# Recognition of an Anisakis SXP/RAL-2 protein by a helical minibinder

The target is SXP/RAL-2 family protein 2, isoform 1, from the parasitic nematode Anisakis simplex. Its site combines helical surfaces bearing both nonpolar and charged side chains with a hydrophobic N-terminal stretch and a proline-rich loop.

Target sequence: MKVLFFVAAVVAVSLAQDQGPPPLPKFLDGADQATKDAFAALAQTFKDDTDKQVEDAVQQFVNDHPAIKDAYEAEKKEVLAAQQAAEEEHKKLVAALPPDAQKADAELTAIADDASLTLAAKHDKIVQTFESLPPAVKEELNKLNQQGQS

The binder has 92 residues and meets the site mainly through its third and fourth helices.

Starting binder sequence: SPEEKKRKFRLLRELQELLKNVKGVDESQEKIQNVIKKIFPDSPAIQYMLNRALLIVIKSAAKADDDEEIRKSAELLARKLLMMTYLYIRSE

Computed backbone of the complex, before any changes:
């Protein structure tokens, strides 16, 4: 399940100098600043990659920076397990919605899981698919996004 | 626009702080959903996908008092999600 990667699917080369340090994965906490900066630069190319290409690029980066290798391997296992648990929990929440909303969520999930799409293509296709849904279906999905407004 | 990106990055830092300080599921979910809507007011699709990903992080963080591994997993997911959101905003 790659839904968490979809959410931040689009990266372009940009000069975003004043936003403070980027949030980086925990496996980089022990790395020096040069390694952190190199990873951030690499991550700017991810939007044009498929999930597999991102995984391979990160694996090669980690191979080139042996000091972070153990932390990366441990985090990779933990993140995979957490992502699977999150998707199973999400399925339970969706099961309480009407059938047309369940079908819509399955379509969005299938796009997020499509191994043939780059992250940019996933973003565009998810937006297009969601915006094409009937208004009643969007309202049902939005119940999972409800503000806790009282 | 550069001002729009700066505004979104300030809101992303607010989101990061909310994720560090989860006290109750309903209260934290409400605040986080409000921040996401402010970051992406014109993209209900992105709001939907972000909120679904963050809900499980919030639930895990709120219920991890007696299980340190659950809390660690919630932190890892939150940091990954925040990084990907940062990269997305940067690319706008």

All structures and binding effects described here are computed rather than measured. Each round is compared with the incumbent, the best design so far, and changes are carried forward only when they improve on it.

## Round 1: A45L and Y48H

Carrying A45L and Y48H, the design is predicted to be a far weaker binder than the incumbent. On binder helix 3, A45 rests against target V127 and F130, while Y48 lies among target L108, F130, L141 and L144 and hydrogen-bonds to target D105. The variant cannot be placed reliably. Leucine may crowd a tight space and histidine may underfill a large one, but their effects cannot be separated.

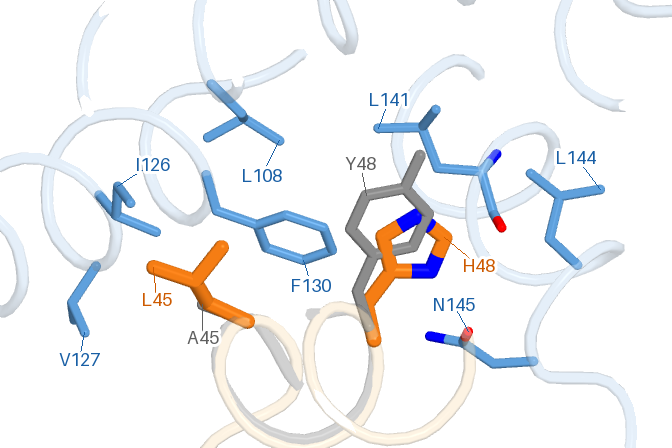
Y48H and A45L overlaid on the earlier pose near target L108, V127, F130 and L144, with old side chains gray, new ones orange and target residues blue. The close-ups each come from a single predicted structure, whose polar contacts are dashed; the text goes by what most predictions agree on, which may be fewer bonds.

## Round 2: A45W and R52L

On this prediction, A45W with R52L would make binding far weaker. Binder R52 forms salt bridges with target E87 and D105 and hydrogen bonds with target H90 and T109, none of which a leucine side chain can supply. Tryptophan also demands much more room than alanine. No dependable pose emerges, and either change could be responsible.

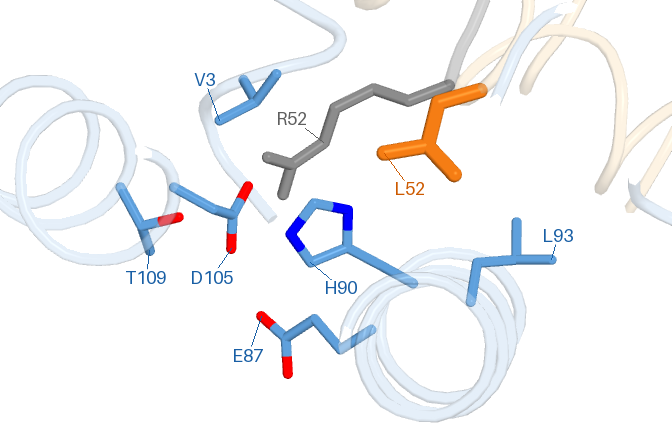
R52L beside target E87, H90, D105 and T109.

## Round 3: S60I

S60I is predicted to be affinity-reducing. Binder S60 has no steady partner, and isoleucine reaches target A86. However, the pose shifts and binder R52 loses its salt bridge to target E87, suggesting that the added bulk displaces more useful contacts.

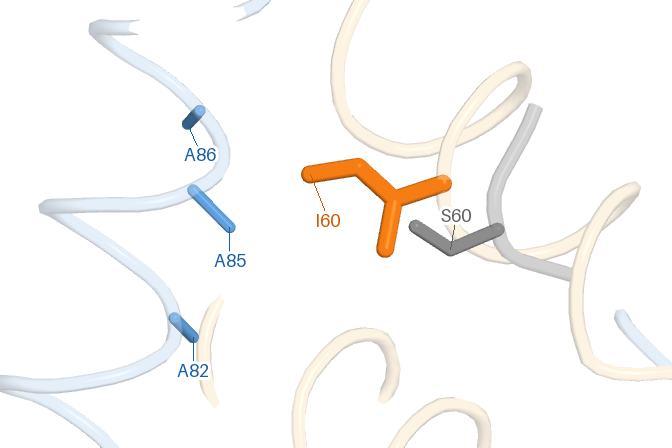
S60I facing target A82, A85 and A86.

## Round 4: L77F and L81F

For the L77F and L81F variant, the modelled interface binds worse. These helix 4 leucines touch target A82 and V7, respectively. In the shifted pose, binder F77 meets target A86 and F81 has no lasting contact. One or both rings may fit less well than leucine.

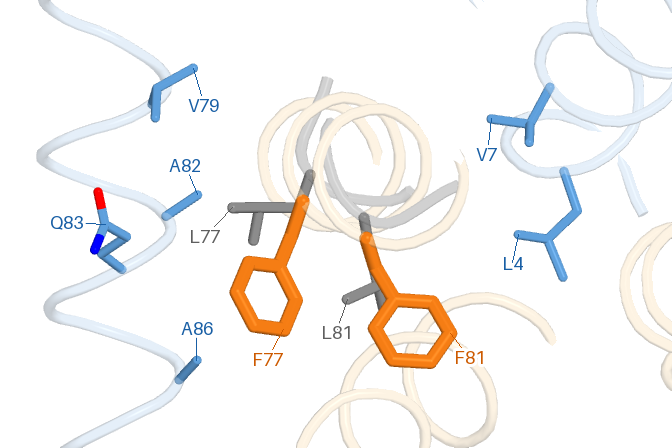
L77F and L81F near target V7, A82 and A86.

## Round 5: R13V and I56V

Under R13V and I56V, predicted binding is essentially unaffected. On binder helix 1, R13 only grazes target Q19 and G20, and valine touches target A16 instead. Shortening binder I56 keeps the contact with target A86 but gives up target E89. These small exchanges may be unimportant or may cancel.

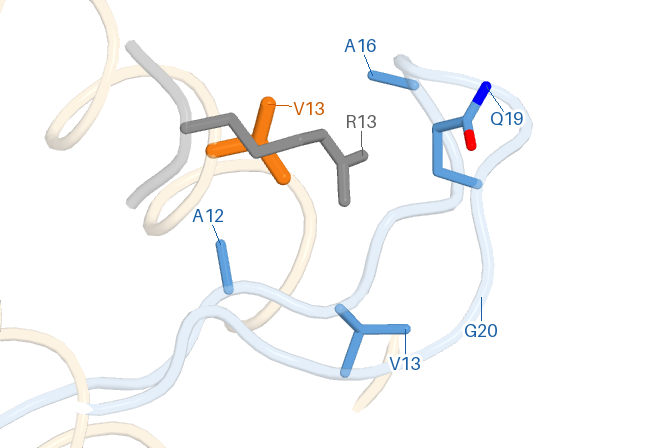
R13V near target A16, Q19 and G20.

## Round 6: Y48E and L50P

Carrying Y48E and L50P, the design is expected to bind far more weakly than the incumbent. No reliable complex is obtained, and both changes offer plausible reasons. Glutamate would bring a negative charge into a largely nonpolar pocket beside target D105. Proline replaces a leucine that touches target V7 and may distort binder helix 3.

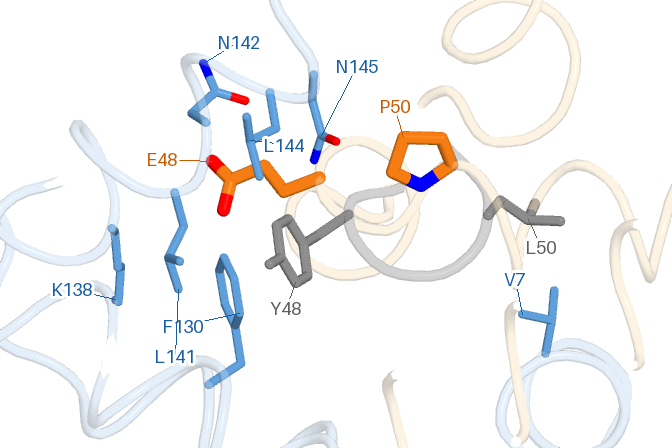
Y48E and L50P overlaid on the earlier pose near target V7, F130, L141 and L144.

## Round 7: L76Q and L87W

On this prediction, L76Q with L87W would leave binding about the same. At binder position 76, glutamine gives up target V79 but hydrogen-bonds to target E78. Further along helix 4, L87 touches target A43, whereas tryptophan merely brushes that area in a shifted pose. Its larger surface finds no firm seat.

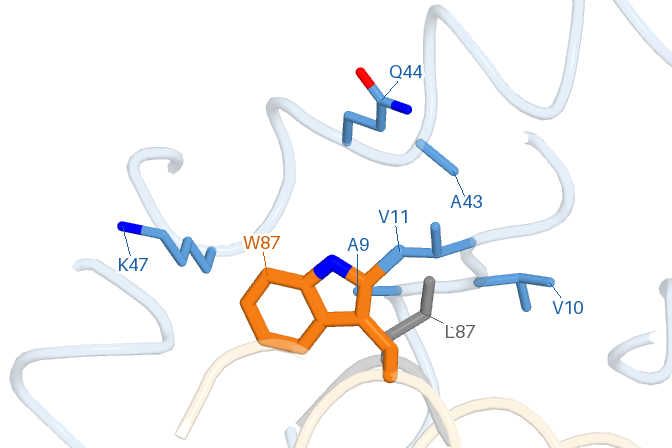
L87W near target V10, V11, A43 and Q44.

## Round 8: F9Q

The computed effect of F9Q is affinity-reducing. The ring of F9, on binder helix 1, lies against target Q19, and glutamine holds no steady contact. The pose moves and binder L82 parts from target P23, so the ring may help position the binder along the proline-rich loop.

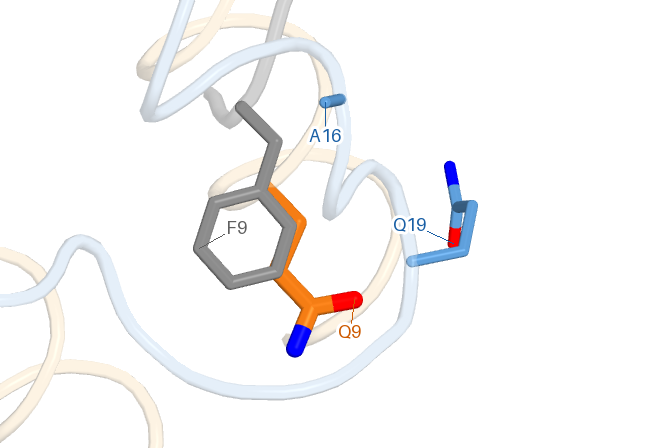
F9Q beside target A16 and Q19.

## Round 9: L76A and R90L

For the L76A and R90L variant, the interface is predicted to bind better. Binder L76 sits among target K26, E75, E78 and V79, and alanine retains only E75. Binder position 90 touches target Q44 before and after. Elsewhere, binder E69 moves away from the like-charged target E78, but binder E75 loses its salt bridge to target K26. These mixed contacts do not clearly explain the gain or assign it to either change. Both enter the incumbent.

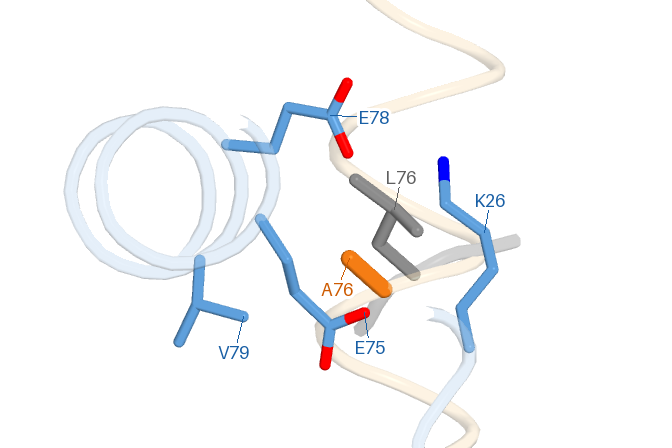
L76A among target K26, E75, E78 and V79.

## Round 10: R52M

Under R52M, predicted binding is worse. Methionine lies against target H90 and L144 but forfeits arginine's salt bridge to target D105 and hydrogen bonds to target H90 and T109. Nonpolar contact apparently cannot replace this polar network.

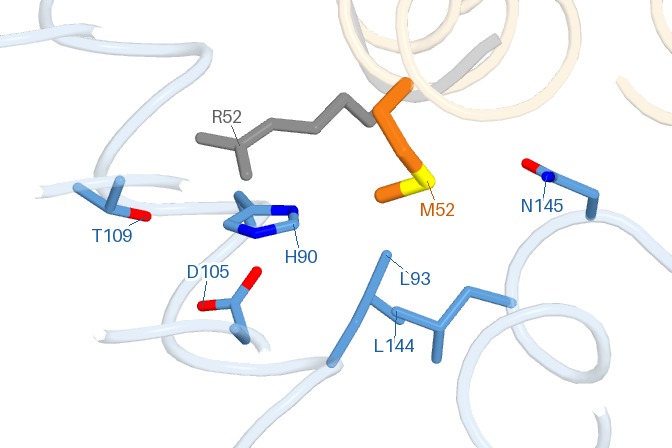
R52M near target H90, D105, T109 and L144.

## Round 11: S91I

Carrying S91I, the design is predicted to be a stronger binder and becomes the incumbent. Near the end of binder helix 4, serine touches only target K47. Isoleucine keeps that contact and extends to target A120 and H123, probably filling space that serine leaves open. The pose also adjusts, and binder K63 replaces K59 in a salt bridge with target E89.

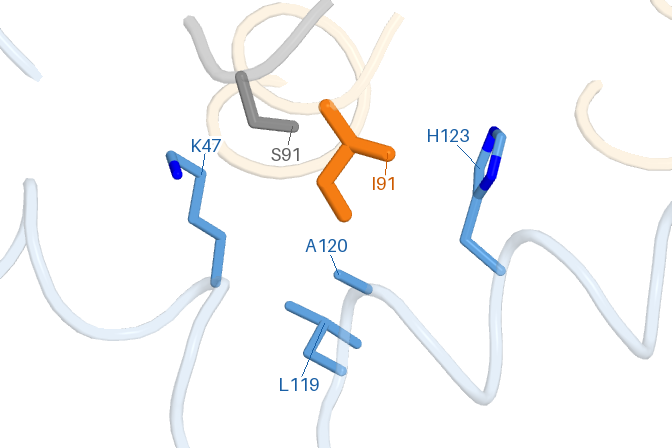
S91I near target K47, A120 and H123, with the old binder overlaid on the new pose.

## Round 12: D26K

On this prediction, D26K would make no appreciable difference to binding. D26, on binder helix 2, has no stable target contact, and lysine only skims target G148. The position seems too peripheral for its charge to matter.

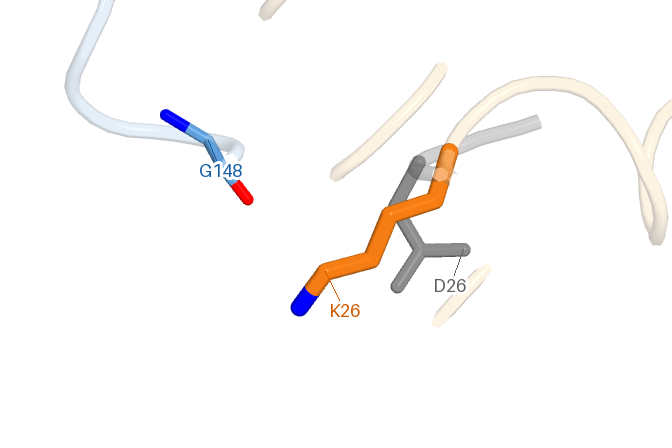
D26K near target G148.

## Round 13: L55F

L55F is predicted to be affinity-neutral. Binder L55 lightly touches target L144 and N145, while phenylalanine settles against target E89 and L93. The salt bridge from binder K63 to target E89 disappears, which may offset the added packing. Leucine stays.

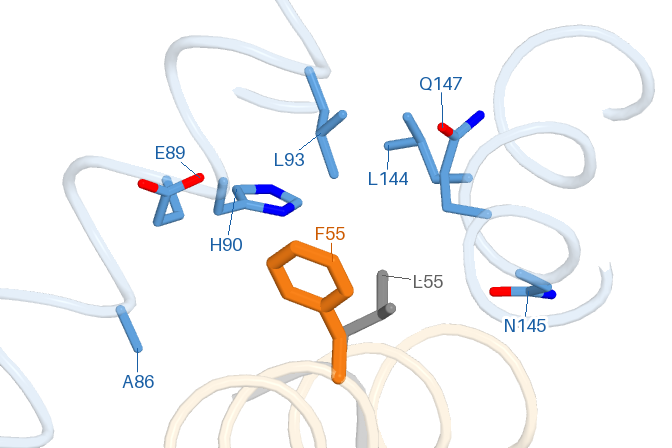
L55F among target E89, L93, L144 and N145.

## Round 14: L87F

For the L87F variant, the modelled interface binds better. Binder L87 now rests on target F46, and phenylalanine keeps that partner while adding target L4, V7 and L119. Its ring appears to fill a hydrophobic cluster. Tryptophan makes no such fit in round 7, perhaps because it is too large, although the surrounding design differs there. L87F joins the incumbent.

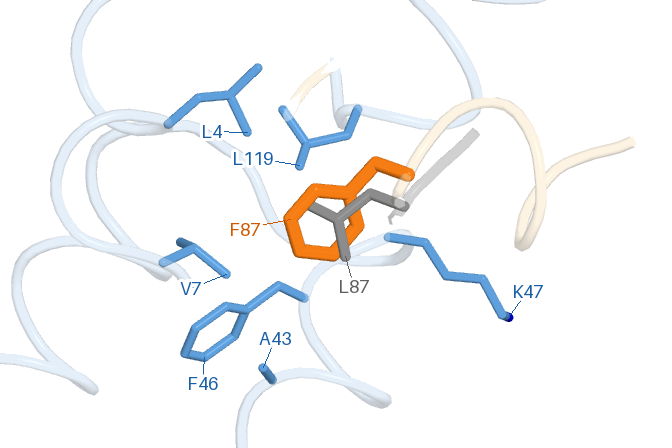
L87F among target L4, V7, F46 and L119.

## Round 15: S73E and Y86V

Under S73E and Y86V, computed binding is worse. Binder Y86 covers target P22 and P23, whereas valine reaches only P23. At binder position 73, glutamate keeps the contact with target A82 but also meets the like-charged target E78. The pose shifts, and lost ring packing, charge repulsion or both could account for the decline.

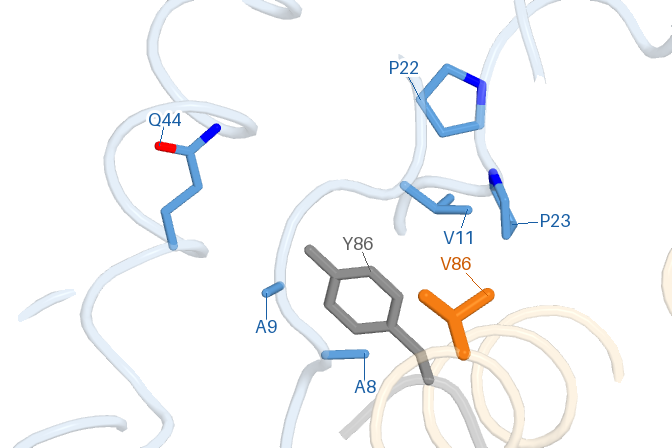
Y86V beside target P22 and P23.

## Round 16: Y48V and Y86M

Carrying Y48V and Y86M, the design is expected to be a far weaker binder. Valine at binder position 48 loses tyrosine's pocket contacts and its hydrogen bond to target D105, making only a backbone hydrogen bond to target N145 in a shifted pose. Binder M86 touches target A9 and P23 but misses P22. The vacated pocket is a plausible main cause, though neither change is tested alone.

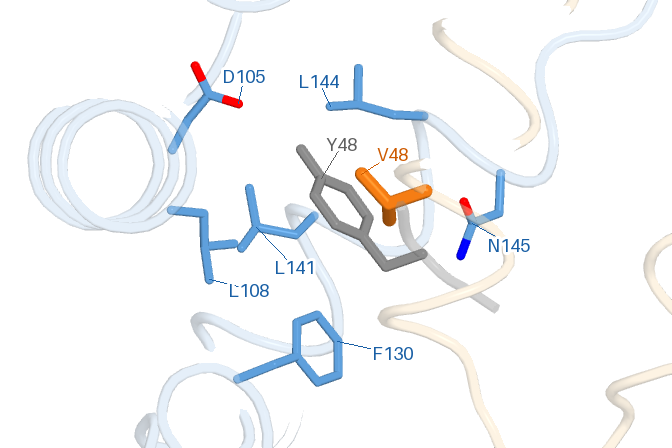
Y48V near target D105, L108, F130, L141, L144 and N145.

## Round 17: E92V

On this prediction, E92V would make binding far weaker. E92, the binder's last residue, leans on target H123 and hydrogen-bonds to it. Valine finds no steady partner, the pose shifts, and binder R52 loses its hydrogen bond to target H90. The glutamate may therefore help hold the wider interface in register.

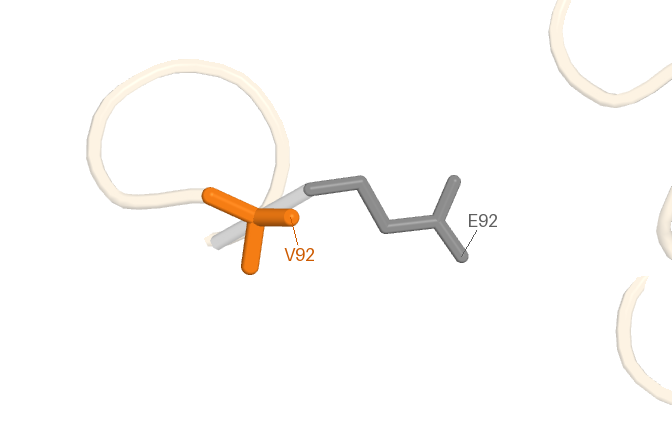
E92V, with the old binder overlaid on the new pose and no target residue close enough to draw.

## Round 18: A76M

The computed effect of A76M is affinity-neutral. Binder A76 scarcely reaches target F5 and A82, while methionine lies against target E75, V79 and A82. Binder Q29 loses a hydrogen bond to the backbone of target Q147, possibly cancelling the benefit. Alanine stays.

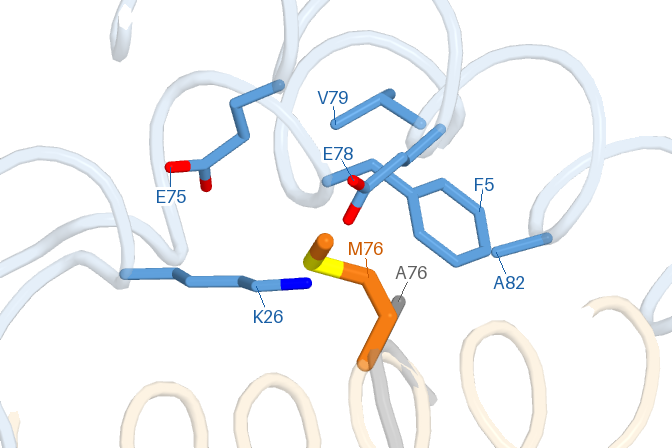
A76M near target F5, E75, V79 and A82.

## The final design

The best design overall is the incumbent from round 14, carrying L76A, L87F, R90L and S91I. It is predicted to bind far better than the start, and its interface is modelled with confidence.

Final binder sequence: SPEEKKRKFRLLRELQELLKNVKGVDESQEKIQNVIKKIFPDSPAIQYMLNRALLIVIKSAAKADDDEEIRKSAEALARKLLMMTYFYILIE

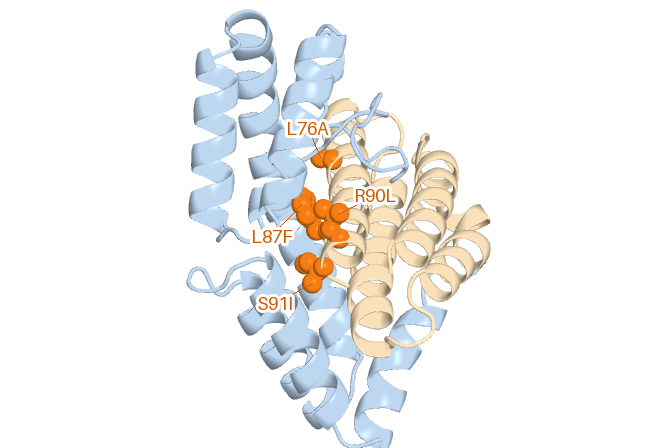
The final complex, with the target pale blue, the binder pale orange and side chains that differ from the start as orange spheres.

## What this target wants from a binder

On binder helix 3, the predictions favor tyrosine at 48, whose ring fills a nonpolar pocket while its hydroxyl hydrogen-bonds to target D105, and arginine at 52 for the polar network with target H90, D105 and T109. A small residue seems to suit binder position 45, although the evidence for both 45 and 48 comes only from paired changes.

Toward the binder's C-terminus, they favor phenylalanine at 87 for the cluster around target F46, isoleucine at 91, and glutamate at 92 to engage target H123. Along the target's proline-rich loop, they favor aromatic rings at binder position 9 and, less certainly, 86. Binder positions 26, 55 and 76 tolerate the alternatives tried.

The predictions argue against nonpolar replacements at binder positions 52 and 92 and against added bulk at 60. More tentatively, they disfavor proline within helix 3 and phenylalanines at 77 and 81 together. Larger side chains appear to help only where the target has room for them and the main polar contacts survive.